Interviewer: What chemical problem does this site pose?

Designer: The site, on a DUF4326 domain-containing protein, is mostly loops, mixing charged side chains, many of them arginines, with aromatic rings and exposed backbone. A binder must cover the nonpolar surfaces while replacing the hydrogen bonds that polar groups otherwise make with water. Every structure and binding change discussed here comes from a model's assessment of the interface, and none is measured.

Interviewer: The target sequence is: MPHRVRVEGDRYHGHVPEGAIYVGRAAPGLKRSPYANPHAVDKACRACGGKVHDRAEMMELYRLHLRDHPDLVAAARRELAGHDLACWCRPDQPCHADVLLDVAAGKGP

The starting minibinder, 63 residues long, is: SEDRARIAKTFLRENVDDERYRRAQRAAGDDPKRLIRLTNRYLREFPGDQFADQLAEDDEDEG

Structure prediction before any mutation:
């Protein structure tokens, strides 16, 4: 069963665990994923005209982002299914990779 | 470090399209402390929660 995994190393030497697919934004040494979350949490969100979102709001906005982009949903089901998904977020916080795991398994968004 | 500075410079050149940061990068040149500071500031301002959590964790570890 695929899981969310954390990028290993520090922010300048991030390594995606073997077999996992990176789904985050561009970082030093890591290319931006097409699945990157366009929404910010607890800071001005440029995608939403500077509005500030809590984490629950951000999660819903990411689901809506995927609903507006059926091409991304189709790509996730083809490309991400069966793979662990790597992002920078702390394991105890929900993030967009959790949504992508469900989508790749044929659920939601 | 000088390795982090080279990575930071490459990241800023390839991924930053904000004129404030482009100007600051040109002014920093190859100064390692300035490049790293600028990159960390950019990551806090633009990349959103994913990078903010990672940066906050690093600050705690560095004490």

What happens when the binder's loop takes phenylalanine 46 to methionine and alanine 52 to aspartate?

Designer: Predicted affinity is much higher, and both mutations are kept. Phe46 only grazes target Arg25, whereas Met46 hydrogen-bonds through its backbone to target Lys43. Ala52 has no stable partner, but Asp52 forms a salt bridge with target Arg6. That charge pairing plausibly helps, though neither mutation can be credited alone.

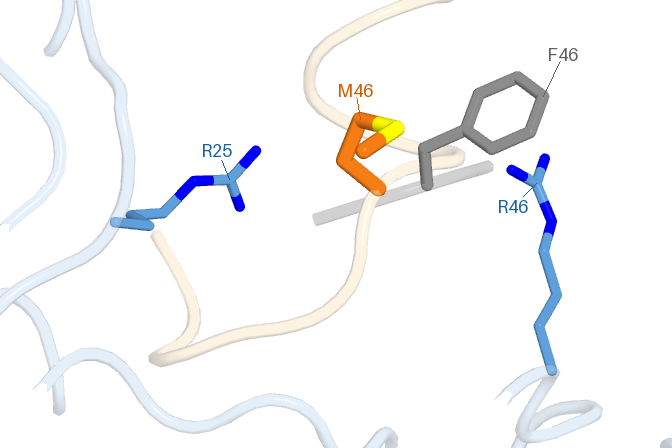
Phenylalanine 46 to methionine near target Arg25 and Arg46, with the old side chain gray, the new one orange and target residues blue. In every panel, a dashed line is a polar contact in that particular model; only those that persist from model to model count as bonds in the text.

Interviewer: What about isoleucine 7 to leucine in helix 1, with aspartate 49 to lysine in the loop?

Designer: The pair is predicted to be strongly deleterious and is dropped. Binder Ile7 lies against target Tyr12, His13 and Pro28, and binder Asp49 hydrogen-bonds to the backbone of target Arg25 and Trp88. A lysine side chain cannot accept such bonds, a possible cause, but the variant has no reliable modelled placement.

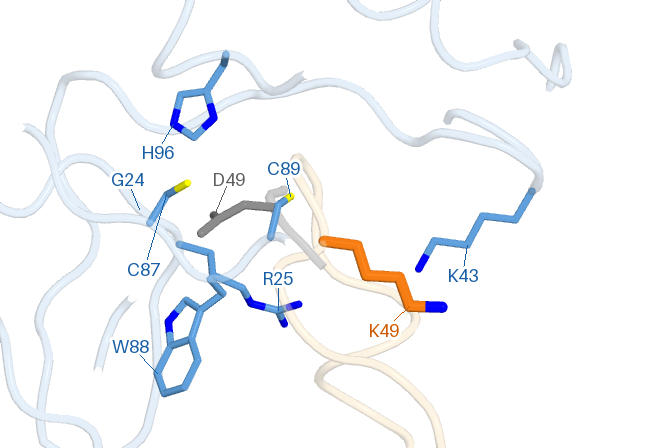
Aspartate 49 to lysine, overlaid on the earlier pose, with target Arg25, Trp88 and His96.

Interviewer: And methionine 46 to glutamine with proline 47 to asparagine, both in the loop?

Designer: Predicted affinity is lower, so neither stays. Binder Pro47 rests on target Pro38 and His39, while Asn47 lies against target Arg25. Binder residues 46 and 48 lose their backbone bonds to target Lys43 and His39. Proline's rigid ring may help position this stretch.

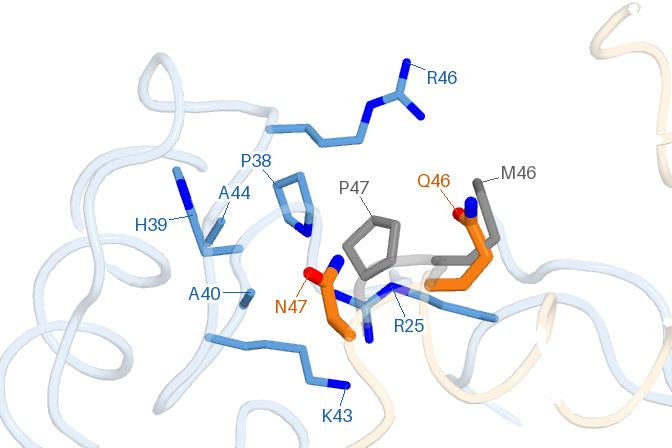
Proline 47 to asparagine and methionine 46 to glutamine, with target Arg25, Pro38, His39 and Lys43.

Interviewer: Further along, glycine 48 to glutamine and phenylalanine 51 to aspartate?

Designer: They are predicted to be deleterious and are set aside. Binder Phe51 contacts target Arg11, Arg25, Ala27 and Trp88; Asp51 instead pairs with target Arg6 and touches Arg90. Binder Gln48 bonds to target Arg25, replacing glycine's backbone bond to His39. The new polar contacts apparently cannot make up for the lost ring and backbone fit.

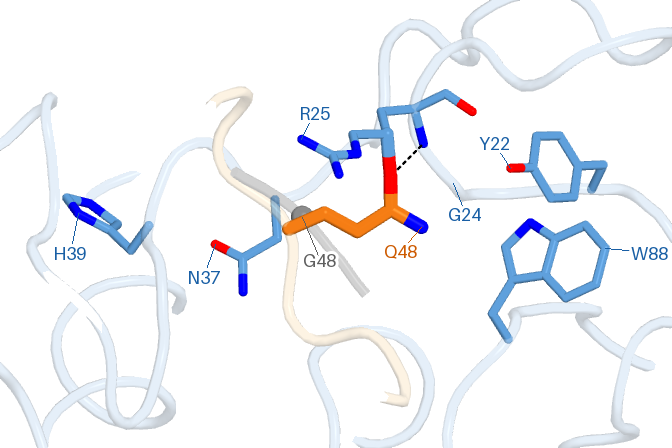
Glycine 48 to glutamine, with target Arg25, Asn37 and His39.

Interviewer: How about alanine 8 to leucine in helix 1 and glutamine 54 to tryptophan in the loop?

Designer: Predicted affinity falls sharply, and both are discarded. Binder Ala8 just brushes target Tyr12, and the backbone of binder Gln54 bonds to target Arg11. Larger side chains might crowd these spots, but the modelled complex is too uncertain to tell.

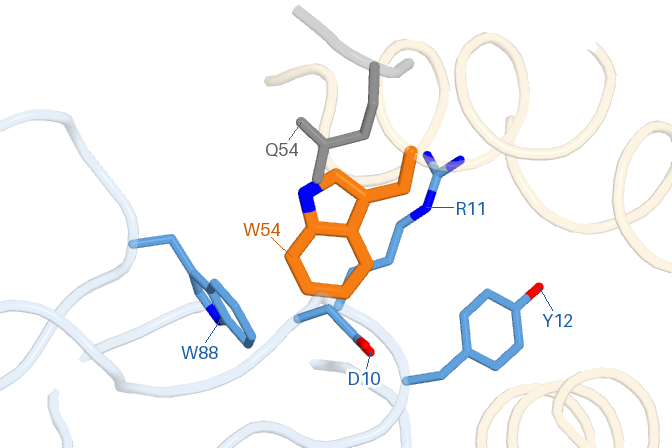
Glutamine 54 to tryptophan, overlaid on the earlier pose, with target Asp10, Arg11, Tyr12 and Trp88.

Interviewer: Leucine 43 to glutamate in helix 3, with aspartate 49 to tryptophan?

Designer: This variant has far lower predicted affinity and is rejected. Binder Leu43 offers a nonpolar surface to target Pro28, while the small binder Asp49 nestles among target Gly24, Arg25, Cys87, Trp88 and His96. Charge at the first position and bulk at the second could each interfere, though no trustworthy arrangement emerges.

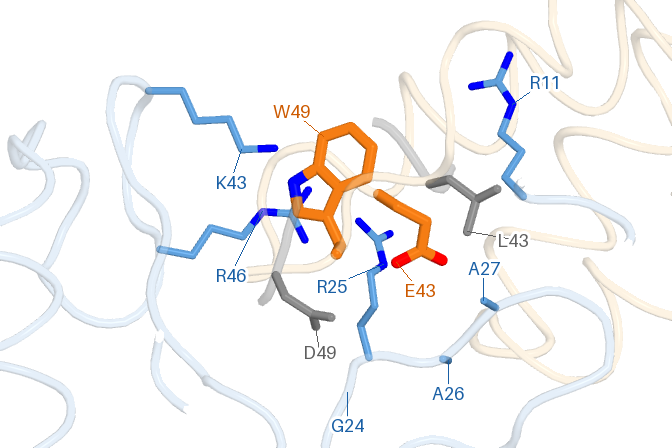
Aspartate 49 to tryptophan and leucine 43 to glutamate, overlaid on the earlier pose, with target Gly24, Arg25 and Ala27.

Interviewer: What of glutamine 25 to leucine in helix 2 and alanine 56 to aspartate in the loop?

Designer: They are predicted to be beneficial and join the best design so far. Binder position 25 has no lasting target contact either way. Binder Ala56 has none either, but Asp56 forms a salt bridge with target Arg11. That is the likelier explanation, although an indirect contribution from leucine remains possible.

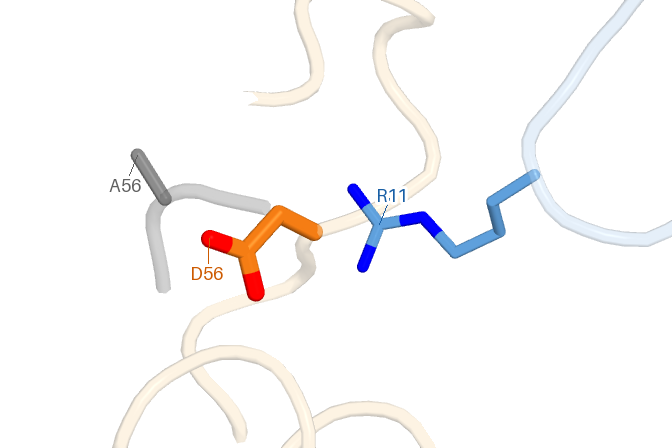
Alanine 56 to aspartate beside target Arg11, with the old binder overlaid on the new pose.

Interviewer: And methionine 46 to glutamate with glutamine 50 to alanine, in the loop?

Designer: Predicted affinity drops, so neither is retained. Binder Glu46 gains a salt bridge with target Arg46. However, binder Gln50 hydrogen-bonds to target Arg55 and the Val41 backbone, whereas Ala50 merely skims target Trp88 and Cys89. Binder Gly48 also loses its bond to target His39. These losses may outweigh the added bridge.

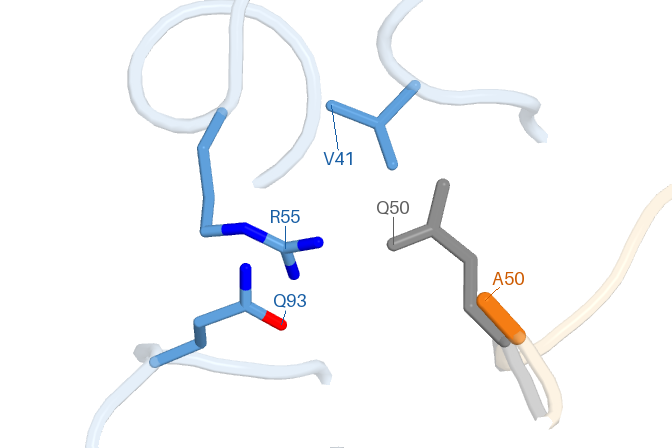
Glutamine 50 to alanine, with target Val41, Arg55 and Gln93.

Interviewer: Arginine 4 to histidine in helix 1, plus arginine 44 to tryptophan in helix 3?

Designer: The combination is predicted to be highly deleterious and is left behind. Binder His4 still touches target Tyr12 but lacks arginine's salt bridge to Asp10. Binder Trp44 keeps the backbone bond to target Lys43 and also leans against it. The missing bridge is a reasonable suspect, since histidine is shorter and mostly uncharged.

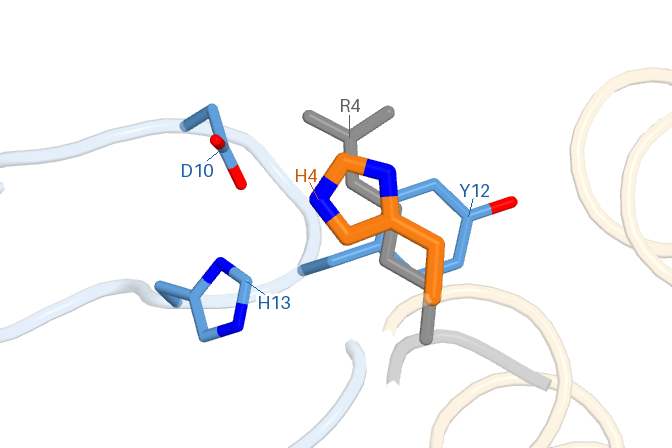
Arginine 4 to histidine, with target Asp10, Tyr12 and His13.

Interviewer: What follows from aspartate 3 to proline in helix 1, with asparagine 40 to alanine and leucine 43 to glutamine in helix 3?

Designer: Much lower predicted affinity, and none is kept. Binder Asp3 hydrogen-bonds to target His13, and binder Asn40 to target Arg11 and Tyr12; their nonpolar replacements make no persistent contact. Binder Gln43 preserves the backbone bond to target Arg25. The lost bonds probably matter, but the three effects cannot be separated.

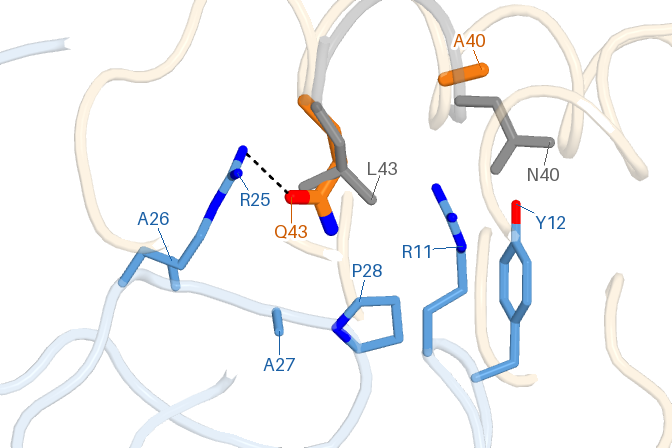
Leucine 43 to glutamine and asparagine 40 to alanine, with target Arg11, Tyr12, Arg25 and Pro28.

Interviewer: Glutamate 45 to histidine in helix 3, with glutamine 50 to glutamate?

Designer: Predicted affinity is far lower, leaving the best design so far unchanged. Binder His45 trades a salt bridge with target Arg46 for a hydrogen bond and packing. Binder Glu50 leaves target Val41 and Arg55 to pair with Lys43. The lost charge pairing at position 45 may be costly, though this variant does not isolate it.

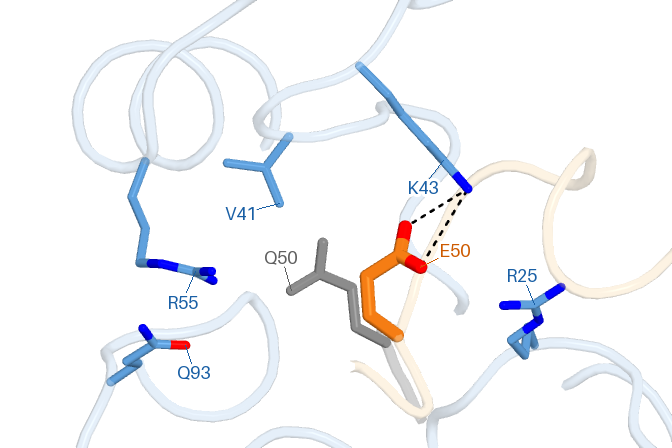
Glutamine 50 to glutamate, with target Val41, Lys43 and Arg55.

Interviewer: How do methionine 46 to glutamine and aspartate 53 to glutamate fare in the loop?

Designer: They are predicted to be roughly neutral and are not adopted. Binder Gln46 keeps the backbone bond to target Lys43. Binder Asp53 touches target Asp10 and forms a salt bridge with Arg11, while Glu53 has no regular partner, so those contacts seem dispensable here. This also hints that removing binder Pro47 drove the earlier loss involving Gln46.

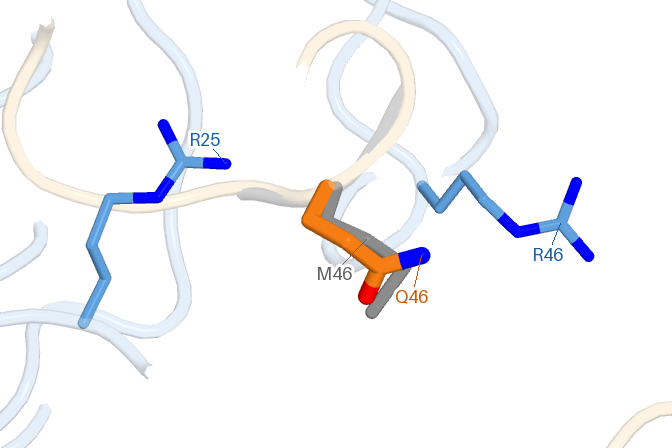
Methionine 46 to glutamine, with target Arg25 and Arg46.

Interviewer: And methionine 46 to aspartate, aspartate 53 to glutamate and aspartate 56 to glutamate together?

Designer: Predicted affinity falls steeply, and all are dropped. Binder Asp46 pairs with target Arg25 and binder Glu53 with target Arg90, but binder Glu56 loses the bridge to target Arg11, and the backbone bond to target Lys43 disappears. Since Glu53 appears tolerable in the previous variant, positions 46 and 56 are likelier causes. Where an acid sits seems to matter more than total charge.

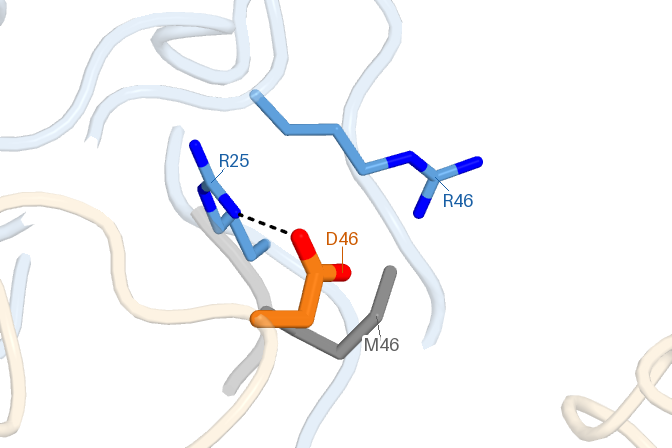
Methionine 46 to aspartate, with target Arg25 and Arg46.

Interviewer: What about arginine 4 to isoleucine with aspartate 49 to tryptophan?

Designer: That is predicted to be strongly deleterious, so neither stays. Binder Ile4 lies against target Tyr12 and His13 but cannot form the salt bridge with Asp10. Binder Trp49 holds no stable contact, giving up the bonds to target Arg25 and Trp88. Both losses echo earlier variants, and either could contribute.

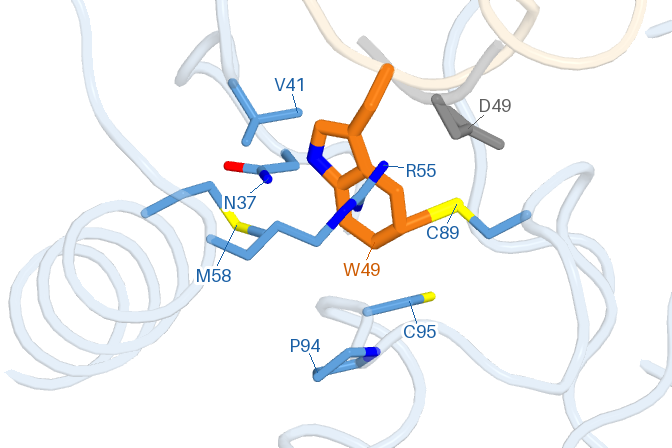
Aspartate 49 to tryptophan, with the old binder overlaid on the new pose near target Asn37, Val41, Arg55 and Cys89.

Interviewer: Aspartate 18 to glutamate in helix 2, lysine 33 to arginine in helix 3, and glutamine 50 to glutamate?

Designer: Predicted affinity is higher, and all three carry forward. Binder positions 18 and 33 have no steady target partner before or after. Binder Glu50 again exchanges target Val41 and Arg55 for a salt bridge with Lys43. Because that bridge also appears in the deleterious His45 variant, the accompanying mutations seem decisive: His45 may mask a benefit, or Glu18 and Arg33 may help indirectly.

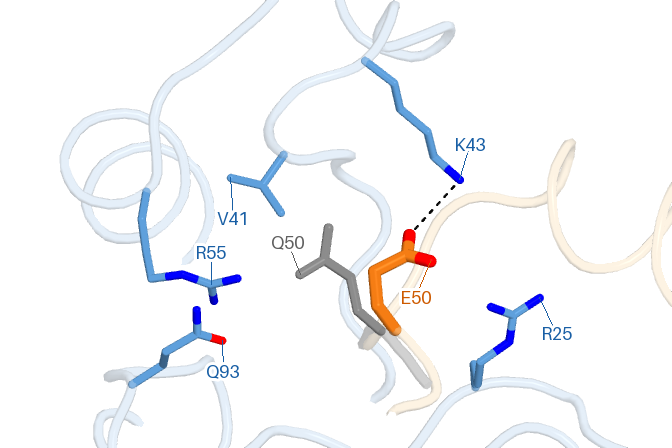
Glutamine 50 to glutamate, with target Arg25, Val41, Lys43 and Arg55.

Interviewer: And phenylalanine 11 to arginine in helix 1, with asparagine 40 to tyrosine and arginine 44 to tyrosine?

Designer: Predicted affinity is much lower, and the variant is discarded. Binder Phe11 covers target Ala26, Ala27 and Pro28, a nonpolar patch that probably suits arginine poorly. The tyrosines might also disturb bonds from binder Asn40 to target Tyr12 and from the binder Arg44 backbone to target Lys43. Without a dependable modelled complex, the cause stays open.

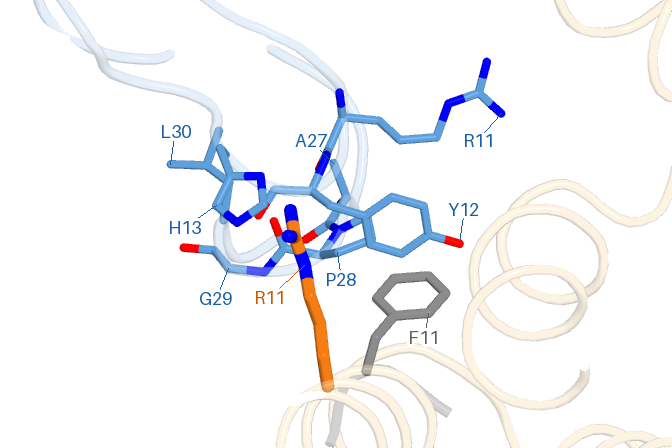
Phenylalanine 11 to arginine, overlaid on the earlier pose, with target Tyr12, Ala27 and Pro28.

Interviewer: Which design comes out best overall?

Designer: The one carrying Glu18, Leu25, Arg33, Met46, Glu50, Asp52 and Asp56. Its predicted affinity is far above the starting design's, and its interface is confidently modelled. Its sequence is: SEDRARIAKTFLRENVDEERYRRALRAAGDDPRRLIRLTNRYLREMPGDEFDDQLDEDDEDEG

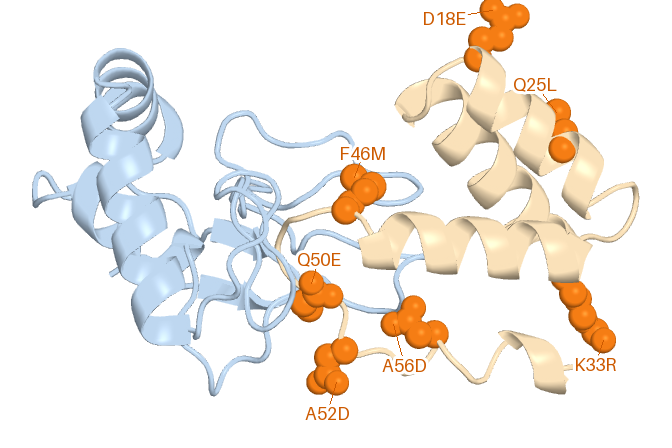
The final complex, with the target pale blue, the binder pale orange and side chains that differ from the start as orange spheres.

Interviewer: So what does this target want from a binder?

Designer: On the binder's helices, the predictions favor nonpolar Ile7, Phe11 and Leu43 around target Pro28, a positive Arg4 facing target Asp10, and hydrogen-bonding Asp3 and Asn40 beside target His13 and Tyr12. In the binder's loop, they favor a compact Asp49 against the target backbone, an aromatic Phe51 by target Trp88, and acids at 50, 52 and 56 near target Lys43, Arg90 and Arg11, respectively.

Because the mutations come in groups, each preference is an inference. Still, the predictions argue against bulk or positive charge at binder position 49, charges replacing the nonpolar contacts, and disturbing binder Glu45, Pro47 or Gly48. They favor added salt bridges where the main packing and the bonds of binder Asp49 survive.